Reshaping a minibinder against tocopherol cyclase

The surface this binder covered on tocopherol cyclase from Oscillospiraceae was mostly a run of strands, where exposed tryptophans and leucines lay among polar and charged side chains.

The target sequence: MKYFYGAGKRGPYFEGWQLRHQAPGGETLSLFPMLRIDKAGNTAAAIRVETRDGAWNISCPGESFQASEGLFQVWVQGSLFNRKGLWLDLRTGGLTLCGELRYGPFTPLKYDLMGPLGALPVFPMRRGVISMGHRLEGILMLNGRRIDFTGGTGFIETVRGTGKPSASLWSQSIWREERSNSILVSVERMPTLAGPRVNCLCAVLYGGREYRLVSYRGATVEQWSSQGAVIRQGALRLAVEPEGEGAHPPVRYRLWEGENLLFDHLDPWAGYHCVEEKKDGGA

The starting binder, a helical protein of 68 residues: SLKSLIKKYLKPARFLLEDPKVKEEFAKIFYKYLKKHKGEKLDESTFRKVFNEASEELDREQKEKEKS

A model of the two together, with the target as the first chain:
């Protein structure tokens, strides 16, 4: 399995990760180490930091970025991320973020999120999952405030490509019953040679089973917006609905198999992000 | 010195690099980083020797702290 594709790439090109962390009390911290290569072949690196209340971008020289191809390991200007955890010493205007987290065993998907056809260059942007869920241990200091992630959950995804979608919906939740359950929803409208196309990539781990609702297996999205989405694939139907107002409303997830409701899960701390490009044309 | 620079980066991240396979992969990417940053010829064989020495010194230092 390959974990970094950017070696030897000519620009334009982008490759990055989201390492999402949620403390037991709901506090969320996402880290986005990334590499960009412009059309002239110049490289730049960055780490974007997001919490529910703020965002910071740390620009770094391209030569300060390295990643391993044979295993998950990313290093950006002294900060290190791998399967065992992370170590951070990030300092910039308005942000001090320091400390270490340890990760429990990763939960990979059974096969690549993009499936057997994912190797083909059909879309300008490609997604992957390194872990659908893992345990966290440790404390980070964010601008003098102590955040204890011990007992929390992590999620790690990848994005790479040469362009971006014209519209996207992303949502993510992890919760525990008898087993850990996990949901990733990704719906993107992408330009292709045959015109704009919606690519649906959803993965659900529930009750020890992996469900996939993905365009390459015939999934369709009935409606999707800032108010929710419904994805269908054969007998499976997945509904994702933010409930309430504000910047970060709770999100409800329901999955049916035929007439059977497998779960109805409300997550007050879920990730939900919907972006639509204005005046996308009259089609 | 090369050894002290290597130790500066290894010491805080030791828990991430306990697995020998992970440490080996880190040595490869750290060599690439140093070669790009220095802009000069840095012999990989020499780097690997010093990297191993630095790692061993840190392991001994940690064991002495645990005995205290």

Every structure and outcome below is a model's prediction, untested by experiment. Each design added substitutions to the running best, which at first was the starting binder.

1. L16R+Y33R changed the binder's Leu16, which nestled against target Leu80, Trp87 and the stretch between them, with a backbone hydrogen bond to Asn82, and its Tyr33, which rested on target Ser64 and Trp75. Grafting these onto the running best greatly loosened its predicted grip. No reliable binding mode emerged. Charges probably suited these largely nonpolar contacts poorly, though either substitution could have been responsible.

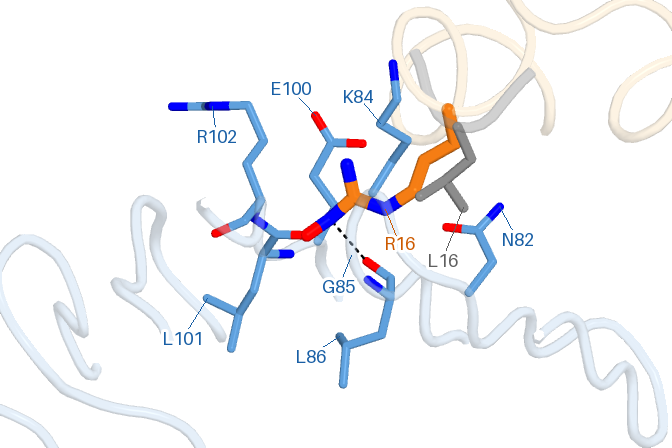
L16R near target Asn82, Gly85 and Leu86, with the old side chain gray, the new one orange and target residues blue. The close-ups each come from a single predicted structure, whose polar contacts are dashed; the description keeps to bonds found in a majority of the models.

2. A13E+F26Q+K32R replaced binder Ala13, which grazed target Leu80; Phe26, which lay against Gln73, Trp75 and Leu80; and Lys32, which met Gln66. The predicted verdict, in brief, was much worse. The model could not place the binder convincingly. Losing an aromatic ring while adding a charge beside target Leu80 seemed a likelier cause than the mild lysine-to-arginine exchange.

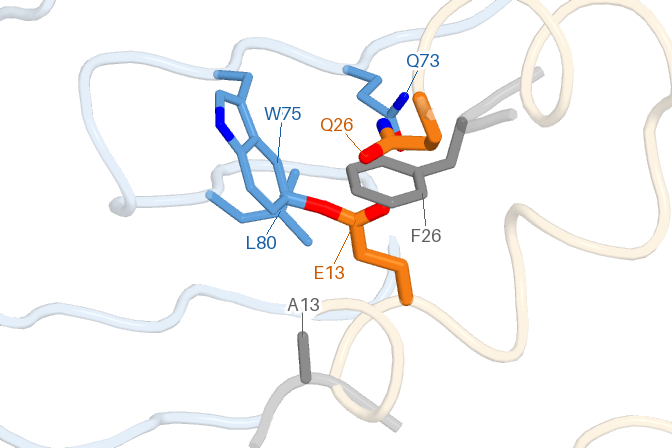
F26Q and A13E with target Gln73, Trp75 and Leu80.

3. V22S+F26I altered binder Val22, in light contact with target Leu71, Gln73 and Asn82, and again removed the Phe26 ring from Trp75 and Leu80. Under this pair, modelled binding was far worse, with no dependable docked structure. Isoleucine is still hydrophobic, so position 26 may have needed a flat ring's reach, although the serine could also have contributed.

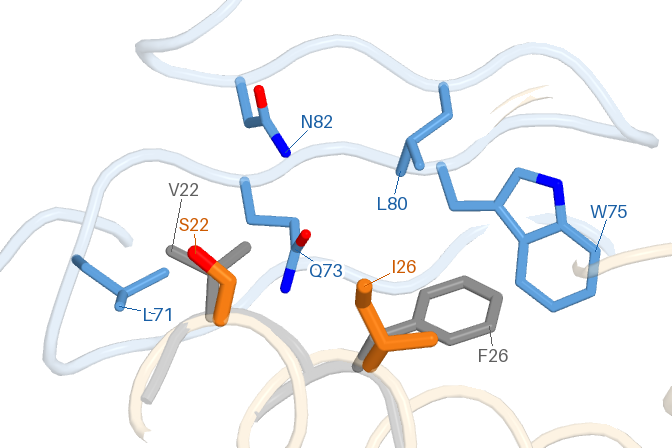
F26I and V22S laid onto the earlier design's pose, with target Leu71, Gln73, Trp75 and Leu80.

4. L17W+F30Y enlarged binder Leu17, which touched target Leu80, and added a hydroxyl to Phe30, which touched target Trp75. The resulting binder was predicted to underperform the running best badly. Its position on the target became uncertain, perhaps because the hydrophobic patch lacked room for an indole or a partner for the hydroxyl.

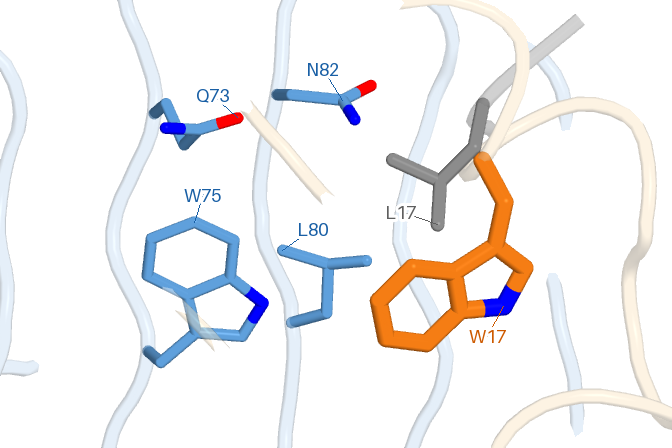
L17W with target Gln73, Trp75, Leu80 and Asn82.

5. P12I+V22E+I29T changed binder Pro12, on target Trp87; Val22, brushing Leu71, Gln73 and Asn82; and Ile29, against Gln66 and Gln73. Computed affinity turned out essentially unchanged, and the starting binder remained the running best. Ile12 still met Trp87, while Glu22 formed a salt bridge with target Arg83 and a backbone hydrogen bond with Gln73. Thr29 kept only Gln66, and binder Phe26 slipped off Trp75, so polar gains may have offset lost packing.

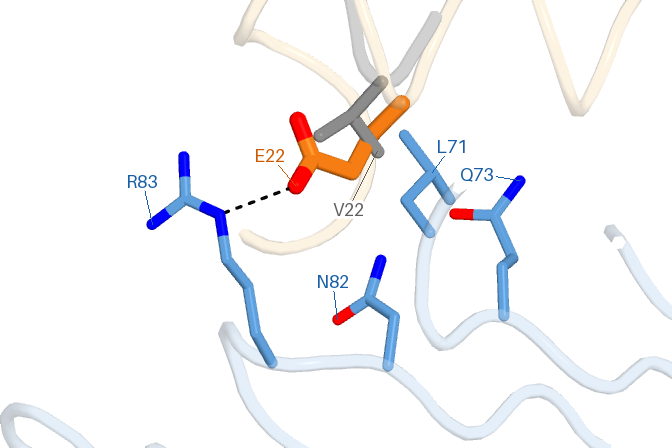
V22E with target Leu71, Gln73, Asn82 and Arg83.

6. Y9Q+L17N+I29E put polar side chains at binder Tyr9, Leu17 and Ile29, which had covered target Trp75, Leu80 and the Gln66/Gln73 pair, respectively. For predicted binding, this was very harmful. No credible complex formed, plausibly because so much nonpolar surface disappeared at once.

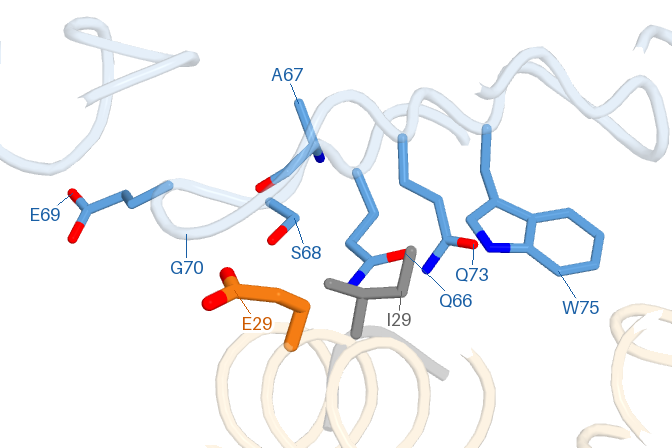
I29E with target Gln66, Ala67, Ser68 and Gln73.

7. F15Q+L16D replaced binder Phe15, which leaned on target Glu100 and Arg102, and Leu16, in its niche by Leu80 and Trp87. Adding these to the running best sharply weakened its modelled hold, leaving no trustworthy pose. Aspartate is short and costly to strip of water, so it was probably a poor stand-in for leucine; losing the neighbouring ring may have compounded this.

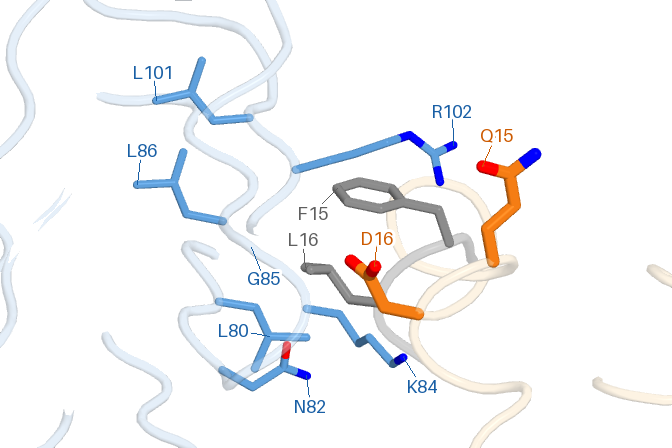
L16D and F15Q laid onto the earlier design's pose, with target Leu80, Asn82, Leu86 and Arg102.

8. E40G+R48Y changed binder Glu40, in a loop, and Arg48, in the fourth helix, neither in steady contact with the target. In a word, the prediction was better, and this design became the running best. Neither new residue engaged the target, so contacts did not explain the gain. An effect on the binder's own fold was one possibility.

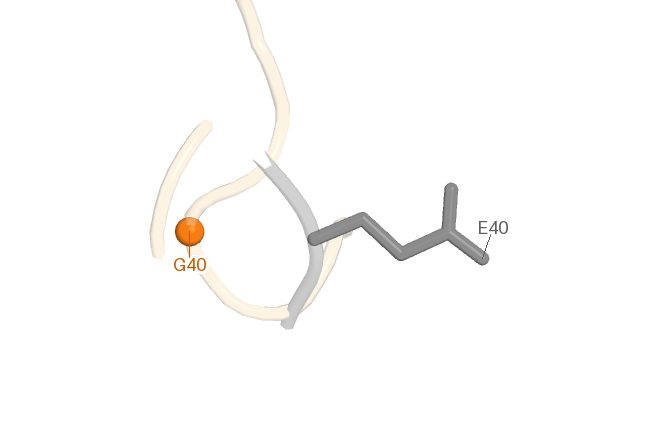
E40G, with no target residue close enough to be drawn.

9. Y33M+H37Y exchanged binder Tyr33, then resting on target Ser64, and His37, which lay against target Glu63. With these substitutions, predicted binding was much worse and the docking unresolved. Flexible methionine may have lacked the tyrosine's shape, or the larger ring at 37 may have fitted badly beside this short target helix.

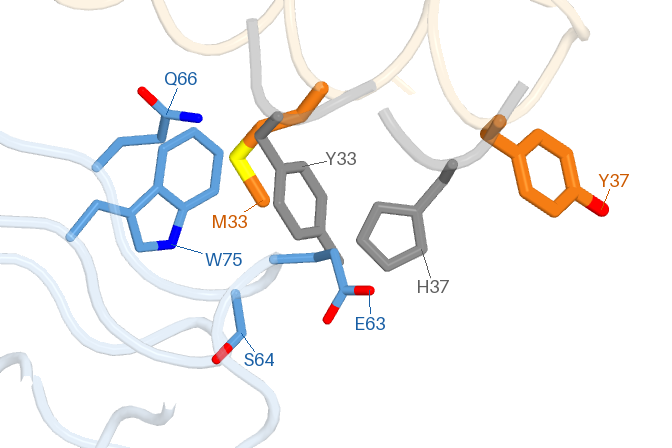
Y33M and H37Y with target Glu63, Ser64, Gln66 and Trp75.

10. P12L+F15Y+L17T altered binder Pro12, on target Trp87; Phe15, on Trp87, Glu100 and Arg102; and Leu17, on Leu80. This binder fell short of the running best in the prediction, and sat differently on the target. Leu12 additionally reached Trp75 and Leu80, and Tyr15 hydrogen-bonded to Glu100, but Thr17 had no steady contact. The new interactions apparently did not make up for the shift and the lost leucine packing.

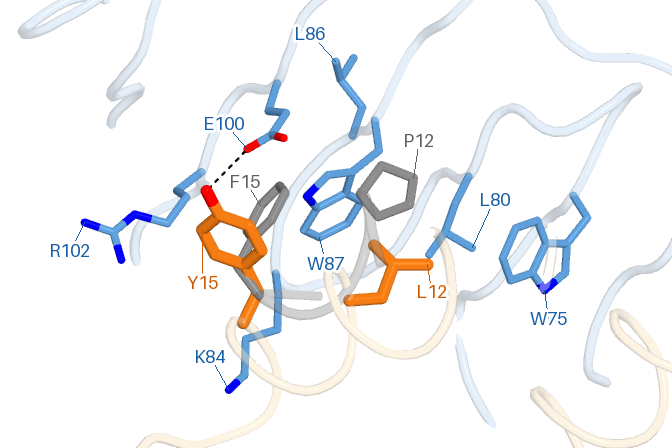
F15Y and P12L with target Trp75, Leu80, Trp87 and Glu100.

11. L16F+E25Q placed a ring at binder Leu16, between target Leu80 and Trp87, and neutralized Glu25, which touched target Leu71. Expected affinity came out far lower, and the model settled on no clear arrangement. The niche may have required leucine's size and shape as well as its hydrophobicity, though E25Q could not be ruled out.

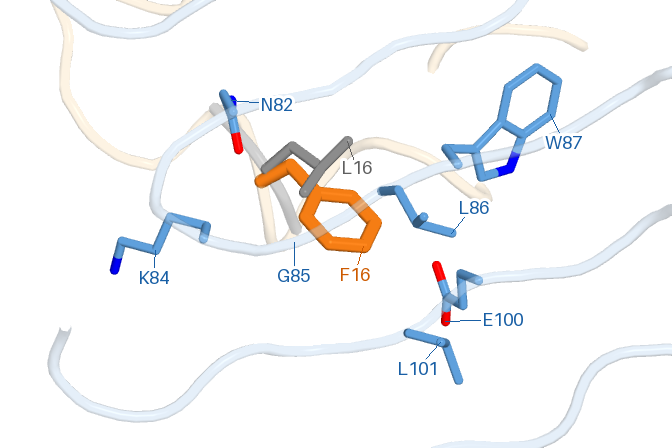
L16F with target Asn82, Gly85, Leu86 and Trp87.

12. K21E+K36A reversed the charge of binder Lys21, which skimmed target Leu71, and shortened Lys36, which lay against target Glu63. For modelled binding, the pair was beneficial, and it was carried forward. Glu21 settled onto Leu71 and formed a salt bridge with target Arg83, binder Val22 gained a backbone hydrogen bond to Gln73, and Ala36 only grazed Glu63. An acid probably suited the vicinity of Arg83 better than lysine, though neither substitution was tried alone.

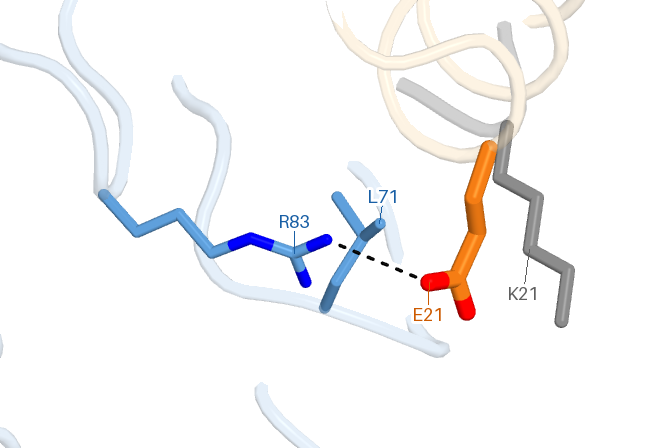
K21E with target Leu71 and Arg83.

13. A13H+D19E+V22T changed binder Ala13, just reaching target Leu80; Asp19, salt-bridged to Arg83; and Val22, with its backbone hydrogen bond to Gln73. Grafting these onto the running best tightened its predicted grip, and they were kept. His13 packed against target Trp75, Leu80 and Trp87, and Thr22 retained the hydrogen bond. Glu19 bridged to both Arg83 and Lys84, and binder Glu18 also paired with Lys84, while Glu21 lost its salt bridge. Fuller packing and the longer acid's reach could both have helped.

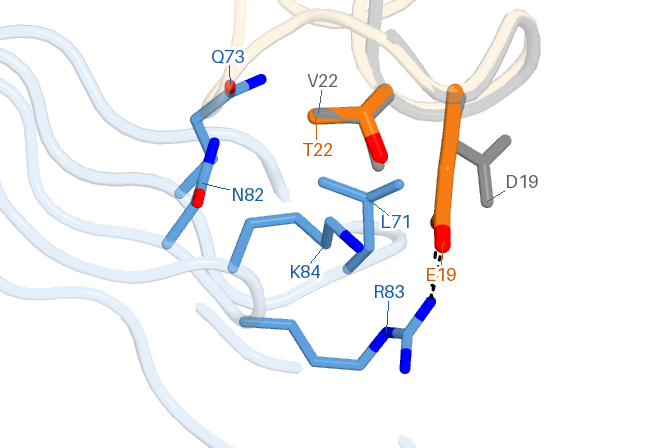
V22T and D19E with target Gln73, Arg83 and Lys84.

14. L16H+Y33F replaced binder Leu16, still beside target Leu80 and Trp87 and now also touching Glu100, and removed the hydroxyl from Tyr33, on target Ser64 and Trp75. The computed result, put briefly, was far worse, with no convincing placement. Histidine probably fitted the leucine's niche poorly, although the missing hydroxyl might also have mattered.

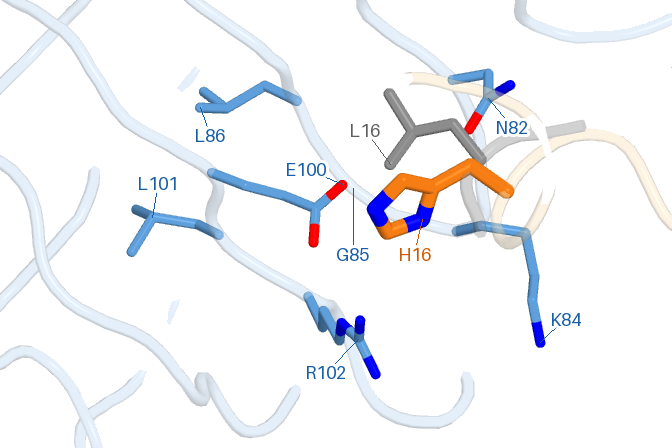
L16H laid onto the earlier design's pose, with target Asn82, Gly85, Leu86 and Glu100.

The overall best was design 13, carrying A13H+D19E+K21E+V22T+K36A+E40G+R48Y. It was predicted to bind far better than the starting binder, with a confidently modelled interface.

Its sequence: SLKSLIKKYLKPHRFLLEEPETKEEFAKIFYKYLKAHKGGKLDESTFYKVFNEASEELDREQKEKEKS

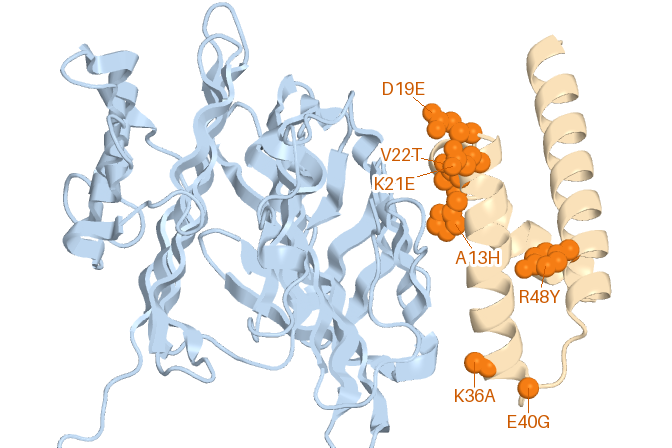
The whole final complex, with the target pale blue, the binder pale orange and side chains that differ from the start as orange spheres.

The predictions favored close-fitting cover for target Trp75, Leu80 and Trp87: leucines at binder positions 16 and 17, aromatic rings at 9, 26, 30 and 33, and histidine at 13, with Phe15 alongside. At the rim, they favored acids at binder positions 18, 19 and 21, near target Arg83 and Lys84. Positions 12, 22 and 29 allowed some variation, and 36 did not need its lysine.

They argued against adding charge to the hydrophobic center or resizing its leucines. Every design that replaced binder Leu16, Leu17, Phe26 or Tyr33 fared worse, even when the replacement was hydrophobic. Since substitutions always came in groups, these preferences remain inferences about individual positions.